# Mutating a minibinder against a bacterial effector binding domain

The binder covers an exposed strand of its target, along with the neighboring strands and the loops around them. The target is a bacterial transcription activator effector binding domain-containing protein from Eubacteriales, and the sequence may be just one domain of it.

Target sequence: MLKPYIVEKGVMRFVGRSAKMGGTKPTGEDIGSLFQNRSEIFEKVPNPVDDKFYGITINFCNSSKDSRQDYWLCKEVTCFWSGGETGKIERLKTDMETLVLPATRWLYIPTRYDDPFVRSLSPEEFKGDPSYLTPYVYGWGCLWLKENGYERQDYPIELEIYGLQDGYEKDNGGPGADLTLAIPLV

The starting 94-residue minibinder: MYSREIIKKLLKKFFKNKGKDLSDKELDELLDVFKEVEIDEEEEKIVLENGDRKITIKVFGDVIILRIKDGDDEFNHTLVIPIDDELKEELKKE

Structure prediction before any mutation:
């Protein structure tokens, strides 16, 4: 059984890079190349909050004509500026991108892909690459919210949090979560 | 339908999150630079362009997603803005 919990977060600021998914051929990196290059990306991030990093999916489409999504690989930062002269805004000097998310309550779902419960969330005939299980964990989280008197926010953002490793490590002395998945709630 | 005043309000929020509180005059000067405006009502999206500079404003669910691409800067900037009651009133007035 998954053991989700609610976290209240203020405004979060991120620096990283994004890949465009869906639609026609993207001009930037794909998700695989982002992860392959993550050390290079992360060394360019100014003022990181900690060692955790995030995969953030943002859906930009209201219609089926354009199924484009962005996937961000990034770290949370305390501020975007490396330092500043009076009267100037110092910008990032690299090809890095910034993302600001509003103050939000999140349902955190510590997840391991080898957890039998997680695997049971998907149809058996579709089991394969462990990453395909993520949408089913988000779906379970939405049901959990409803069953516990909460409501998911109607906005198109989901988080993958790497390095948090909550839940599994303390329950049985085993390894921590592979990642913590997060969905926004009202 | 987005008015110039709504776009200015969104840009003010964007720059405030970047640590700069632009005046109404500064916002007008910024918008006067953009000569190309594309409005997509089905996607609830507005794109402002001037050469390689681009501002995208998109409504999706309970948020507005604001993106700024600075042409000579290699950065893309994205801000997700919650739609509060005041902004809902402004958007309905169009």
């Amino acid at each position: 059984m998954l053991k989700p919990y609610i976290v209240e977060k203020g405004v979060m600021r991120f620096v990283g890079r994004s890949a465009k998914m869906g639609g026609t051929k993207p001009t930037g990196e794909d998700i695989g190349s982002l992860f392959q290059n993550r050390s290079e990306i992360f060394e360019k991030v100014p003022n990181p909050v900690d060692d955790k990093f995030y995969g953030i999916t943002i859906n930009f489409c209201n219609s089926s004509k354009d199924s484009r999504q962005d996937y961000w690989l990034c770290k949370e930062v305390t501020c975007f500026w490396s330092g500043g002269e009076t009267g100037k805004i110092e910008r990032l000097k690299t090809d890095m991108e910034t993302l600001v998310l509003p103050a939000t309550r999140w349902l955190y779902i510590p997840t391991r892909y080898d957890d039998p419960f997680v695997r049971s969330l998907s149809p058996e005939e579709f089991k394969g690459d462990p990453s395909y299980l993520t949408p089913y964990v988000y779906g379970w989280g939405c049901l959990w919210l409803k069953e516990n008197g909460y409501e998911r926010q109607d906005y198109p953002i989901e988080l993958e949090i790497y390095g948090l490793q909550d839940g599994y490590e303390k329950d049985n002395g085993g390894p921590g979560a592979d990642l913590t998945l997060a969905i926004p709630l009202v | 339908m987005y008015s110039r005043e709504i776009i200015k309000k969104l840009l003010k929020k964007f720059f405030k999150n970047k640590g700069k509180d632009l005046s109404d005059k500064e916002l007008d000067e910024l918008l006067d630079v953009f000569k190309e405006v594309e409005i997509d009502e089905e996607e609830e999206k507005i794109v402002l362009e001037n050469g390689d500079r681009k501002i995208t404003i998109k409504v999706f669910g309970d948020v507005i997603i604001l993106r700024i691409k600075d042409g000579d800067d290699e950065f893309n900037h994205t801000l997700v803005i919650p739609i509060d009651d005041e902004l809902k009133e402004e958007l309905k007035k169009e």

Nothing here is measured in a lab: every structure and outcome is a computer prediction. Each variant mutates the best design so far and is compared with it. All mutations are in the binder.

## R67Y

Could R67Y weaken the interaction with the target? Yes, it is predicted to. On binder strand 4, R67 forms a salt bridge with target D70 and rests against target F60, though it lies near the like-charged target K20. The variant has no reliable pose, but losing the salt bridge is a plausible cost.

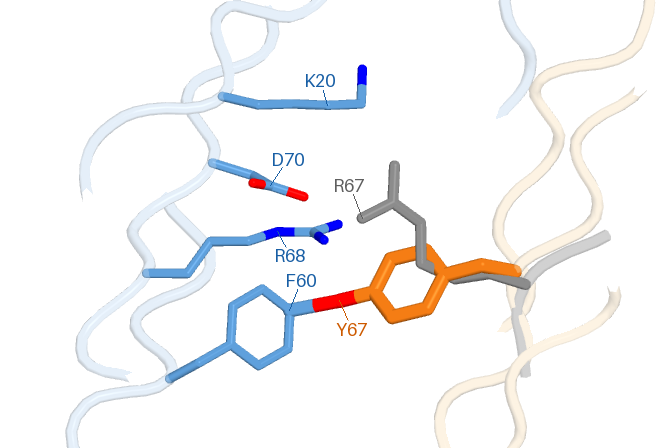
R67Y near target K20, F60, R68 and D70, with the old side chain gray, the new one orange and target residues blue. Each close-up shows one of several predicted models, with close polar atoms joined by dashes; the text goes by what most predictions agree on, which may be fewer bonds.

## V63K + H77K

Does V63K + H77K improve complementarity at the interface? No, predicted binding is far worse. Binder V63, on strand 4, sits against target Y155, and binder H77, on strand 5, hydrogen-bonds to target T98. Long, charged lysines may suit neither site, but the model cannot place the variant with confidence, and either mutation could be responsible.

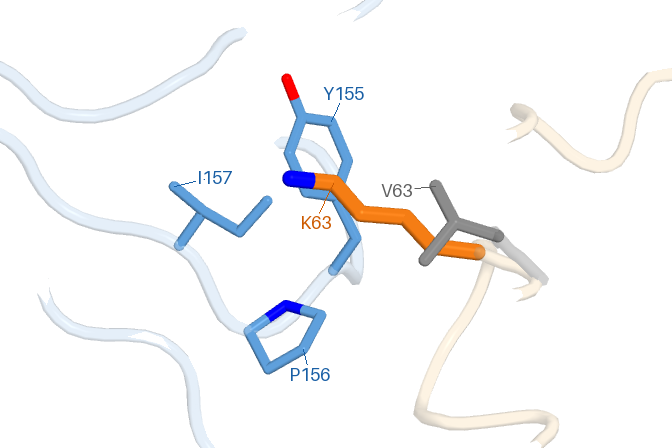
V63K near target Y155, P156 and I157, laid onto the earlier design's pose.

## F60L + L79P

Does F60L + L79P make the binder less effective? Yes, far less in the prediction, which yields no dependable pose. Binder F60, on strand 3, touches target N59, C61, N62 and P156, while binder L79 meets target V100. Proline lacks a backbone NH and may distort strand 5 where it pairs with the target, though the leucine's share is unknown.

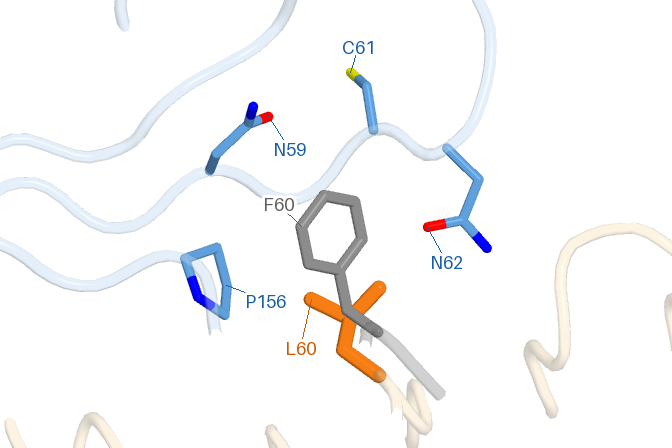
F60L near target N59, C61, N62 and P156, laid onto the earlier design's pose.

## F60W + G61A

Can you tell whether F60W + G61A improves or worsens binding? It is predicted to worsen it. The tryptophan keeps target C61 and P156, and trades N59 and N62 for Y155. The loop alanine presses on target D154 and Y155, but binder D62 loses its backbone-to-backbone hydrogen bond with D154. The added bulk may displace the loop.

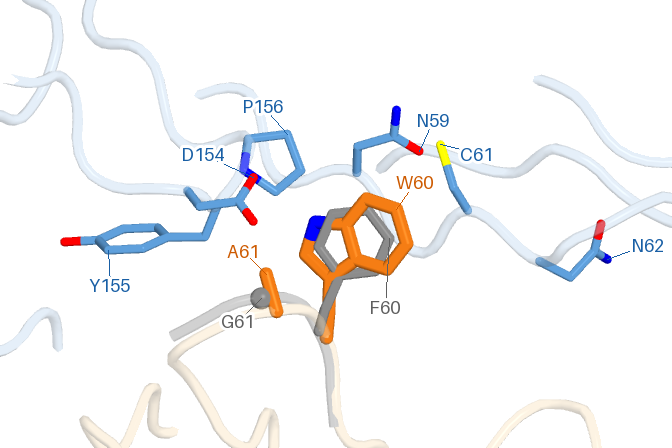
F60W + G61A near target N59, C61, N62, D154, Y155 and P156.

## V80N

Claim: V80N makes a better binder. Agree or disagree? Disagree; computed binding is far worse. Binder V80, on strand 5, pairs through its backbone with target V100 and nestles among target L101, P102 and I157. No trustworthy pose emerges, but a polar amide probably fits this hydrophobic patch poorly. The starting design remains the best so far.

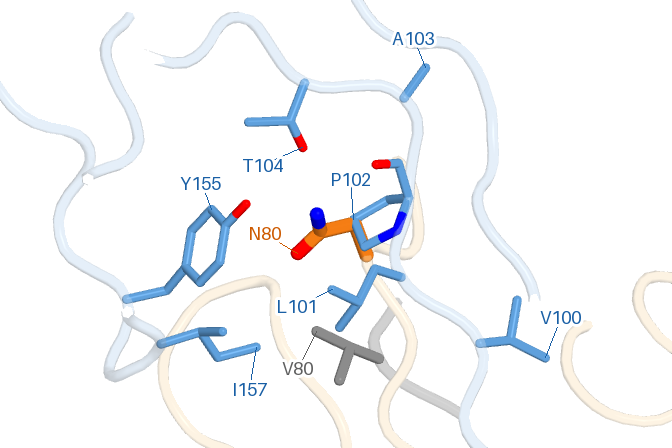
V80N near target V100, L101, P102 and I157, laid onto the earlier design's pose.

## D62G + L79M

Could D62G + L79M weaken the interaction? Unlikely; it is predicted to strengthen it, and both mutations are carried forward. In its loop, binder D62 hydrogen-bonds to the backbone of target D154 but brings two negative charges together. Glycine removes that repulsion and only grazes D154 here. Methionine keeps the leucine's contact with target V100, and binder P82 gains target Y155. Charge relief may explain the gain, but neither mutation is tested alone.

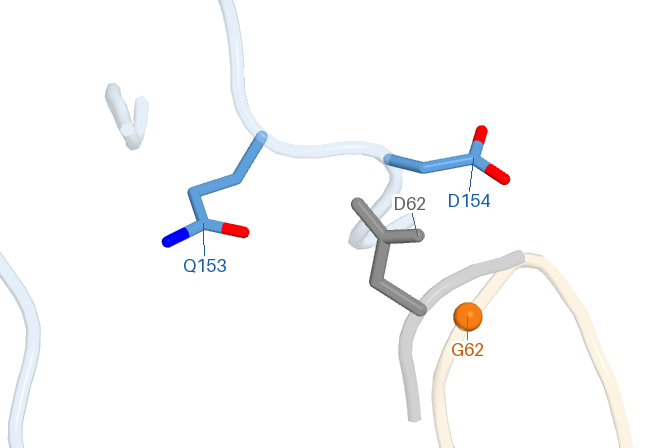
D62G beside target Q153 and D154.

## R67Y + F75L

Does R67Y + F75L improve complementarity? No, modelled binding worsens. The tyrosine exchanges the salt bridge with target D70 for a hydrogen bond to target R68. At binder loop position 75, phenylalanine lies along target L92 and T94 through T98, whereas leucine reaches only E90 and L92. Either change could matter, and R67Y has already fared worse alone.

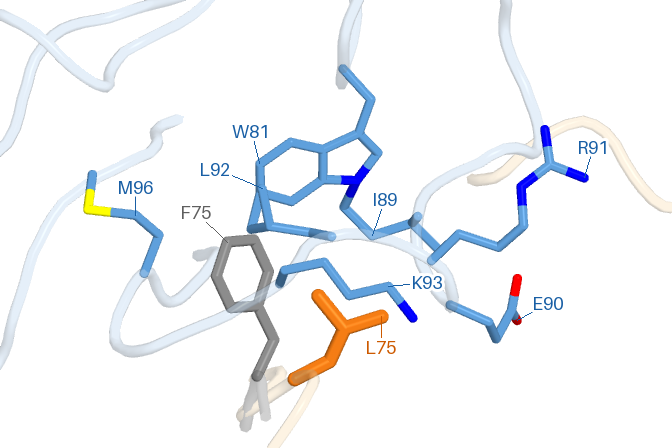
F75L near target I89, E90, R91, L92 and M96.

## F60V

Does F60V make the binder less effective? No, it is predicted to be more effective, and the valine is kept. It retains target F60 and P156 while giving up target N59, C61 and N62. Lost contacts do not explain a gain, but a compact, β-branched residue may favor the binder's strand and sit more easily here than a ring.

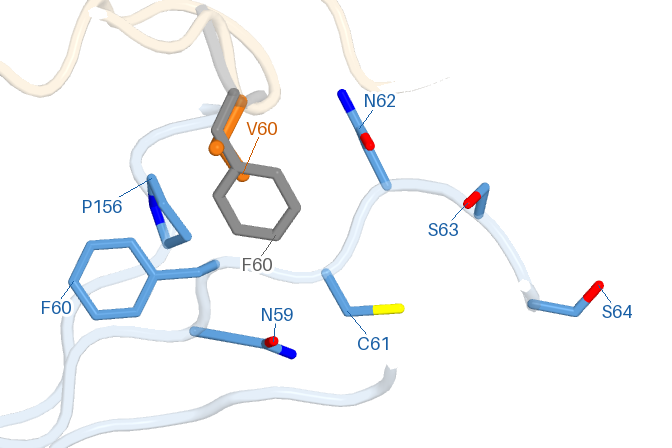
F60V near target N59, F60, C61, N62 and P156.

## N17Y + E42I

Does N17Y + E42I help or hurt binding? It hurts greatly, according to the prediction. On helix 1, binder N17 hydrogen-bonds to target R13 and touches target V100. Tyrosine contacts target V11 and V100 but drops the hydrogen bond, a possible cause. Binder loop residue 42 loses only faint contacts with target N62 and K65, and binder R67 ends up near the like-charged target R68.

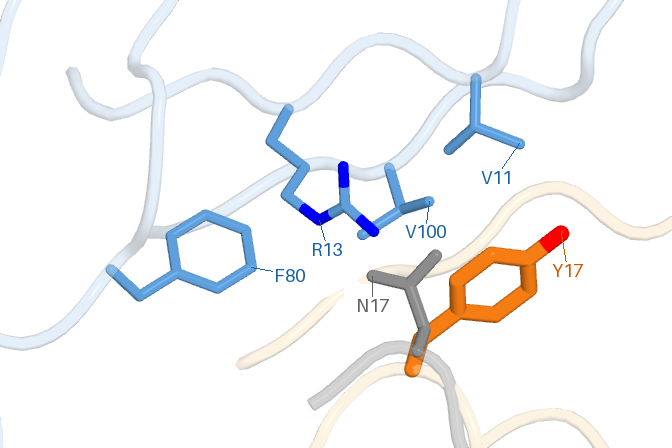
N17Y near target V11, R13, F80 and V100.

## E43D + F75L

Claim: E43D + F75L beats the best design so far. Is that so? No, it is expected to bind worse. Binder loop residue E43 hydrogen-bonds to target N62 and S63, and the shorter aspartate loses both, perhaps for lack of reach. Leucine 75 keeps target R91 but not M96. Binder K18 also leaves target F80, and binder K58 approaches the like-charged target R68.

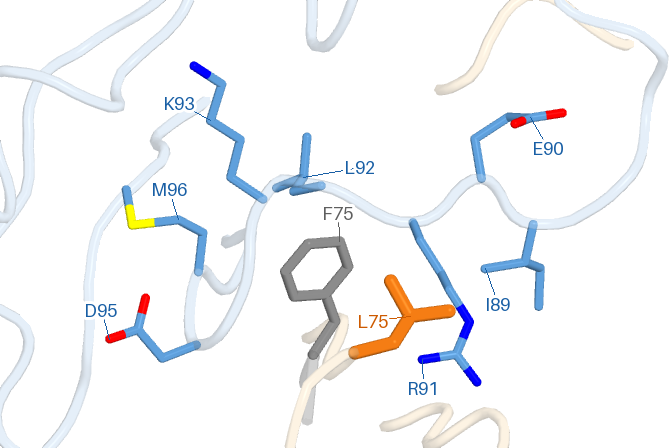
F75L near target I89, R91, L92, D95 and M96.

## N17R + F75Y

Could N17R + F75Y weaken the interaction? Yes, the predicted weakening is large. Arginine 17 holds no steady contact, possibly because target R13 repels it, and tyrosine 75 keeps target R91 but loses M96. The whole binder shifts, taking its K18 off target F80 and its R67 off target F60.

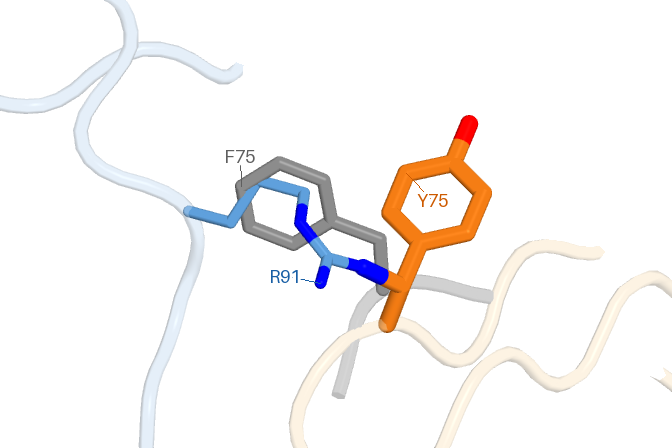
F75Y beside target R91, with the old binder laid onto the new pose.

## D73H + E74K

Does D73H + E74K improve complementarity? No, predicted binding worsens. Binder D73 forms a salt bridge with target R91, while its loop neighbor E74 has no stable partner. Both replacements merely brush target T94, and binder N17 loses its hydrogen bond to target R13. Removing two acids near an arginine may be the cost.

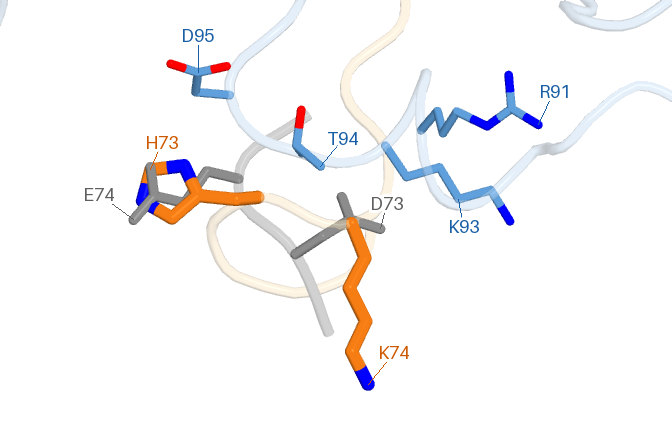
D73H + E74K near target R91, K93, T94 and D95.

## V63I

Does V63I make the binder less effective? No, it is predicted to be about equally effective, so valine stays. Isoleucine keeps target Y155 and P156 and adds I157, while binder R67 slips off target F60. The site seems to accept either branched hydrophobic residue.

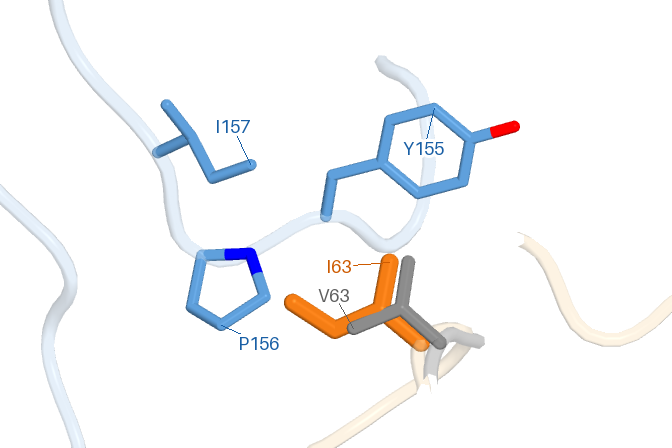
V63I beside target Y155, P156 and I157.

## K20M + N76S

Does K20M + N76S improve or worsen binding? Neither; it looks neutral in the model and is not kept. Binder loop residue 20 loses only a glancing contact with target T86. On strand 5, serine preserves the backbone pairing with target T98 and adds hydrogen bonds to target E97. These extra bonds bring no evident net gain.

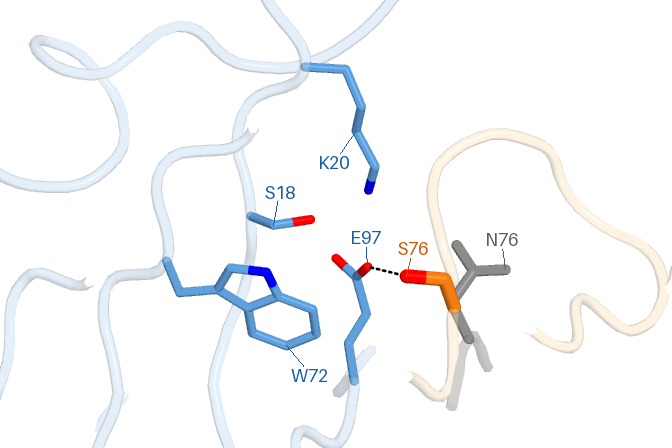
N76S near target S18, K20, W72 and E97.

## E42Y + E44V

Claim: E42Y + E44V makes a better binder. Agree or disagree? Disagree; predicted binding is worse. Both binder glutamates, E42 in a loop and E44 on strand 2, skim target N62, and E42 also skims target K65. Neither replacement makes a lasting contact. Such faint contacts do little to explain the result.

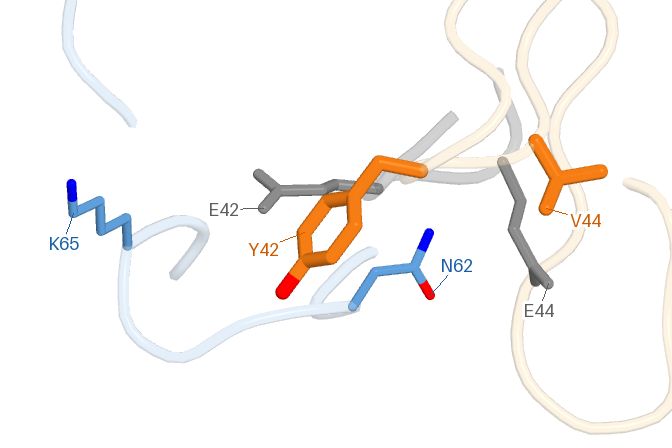
E42Y + E44V near target N62 and K65.

## G62W + R67N

Could G62W + R67N weaken the interaction? Yes, it is expected to weaken it greatly. In the best design so far, binder G62 makes a backbone hydrogen bond with target D154, which tryptophan keeps while leaning on that residue. Asparagine 67 loses both the salt bridge with target D70 and the contact with target F60. That loss echoes R67Y, though the bulky tryptophan may contribute.

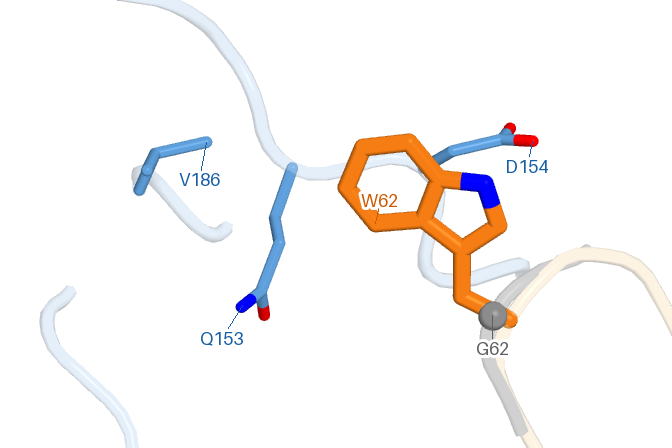
G62W near target Q153, D154 and V186.

## E42D + V80L

Does E42D + V80L improve complementarity? No, computed binding worsens. Aspartate 42 just grazes target S64. Leucine 80 keeps the backbone pairing and target I157, but swaps target L101 and P102 for I58. The binder shifts, and its N17 and K18 lose target R13, V100 and F80. Leucine's shape may be a poorer fit for the patch.

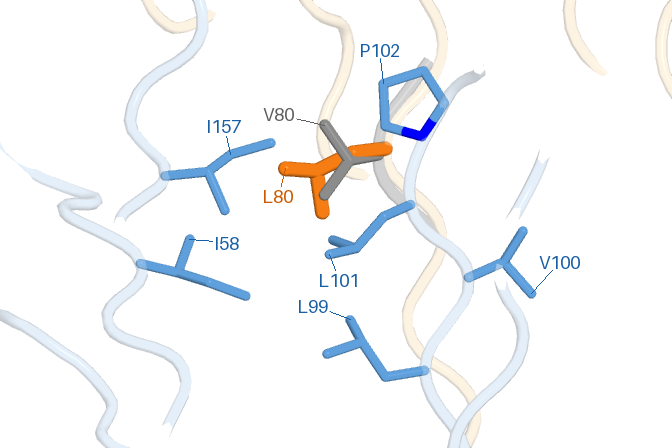
V80L among target I58, L99, V100, L101, P102 and I157.

## N17Q + F75T

Does N17Q + F75T make the binder less effective? No, it is predicted to be more effective, and both mutations are kept. Glutamine preserves the hydrogen bond to target R13 and the contact with target V100. Threonine touches target E97 instead of R91 and M96, while binder K18 and N76 gain hydrogen bonds to target T98 and E97. The paired strands may settle together better, but the credit cannot be divided.

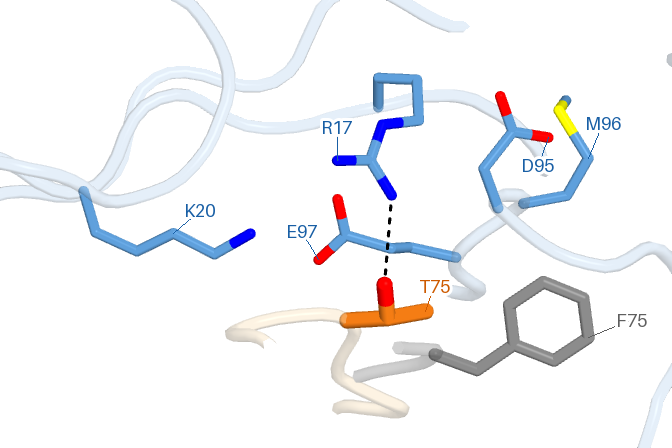
F75T near target D95, M96 and E97, with the old binder laid onto the new pose.

## The resulting design

The best design overall carries N17Q + F60V + D62G + F75T + L79M. It is predicted to bind far better than the start, with a confidently modelled interface.

Its sequence: MYSREIIKKLLKKFFKQKGKDLSDKELDELLDVFKEVEIDEEEEKIVLENGDRKITIKVVGGVIILRIKDGDDETNHTMVIPIDDELKEELKKE

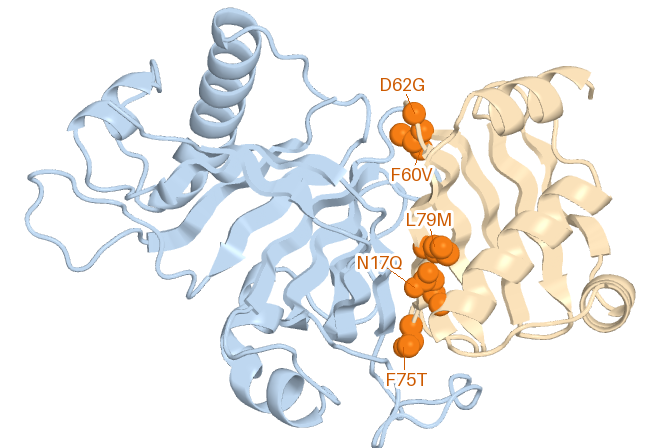
The final complex, with the target pale blue, the binder pale orange and side chains that differ from the start as orange spheres.

## What this target wants from a binder

The predictions favor a binder strand, residues 76 to 80, paired through its backbone with target T98 and V100. Valine suits binder position 80, against target L101, P102 and I157. Compact hydrophobic residues also suit the area around target P156: valine at binder 60, and valine or isoleucine at 63.

Around this core, they favor arginine at binder 67 for target D70, a neutral amide at 17 for target R13, and glutamate at 43 for target S63. Binder K18 rests on target F80 and W81. Glycine at 62, threonine at 75 and methionine at 79 belong to improved variants, though each arrives with a second mutation.

The clearest things to avoid are asparagine at binder 80 and tyrosine at 67. Paired mutations also caution against proline in the pairing strand, lysine at 63 or 77, bulk at 17 or 60 to 62, and loss of the glutamate at 42 or the acids at 73 and 74. Where possible, the predictions favor keeping like charges away from target R13 and D154.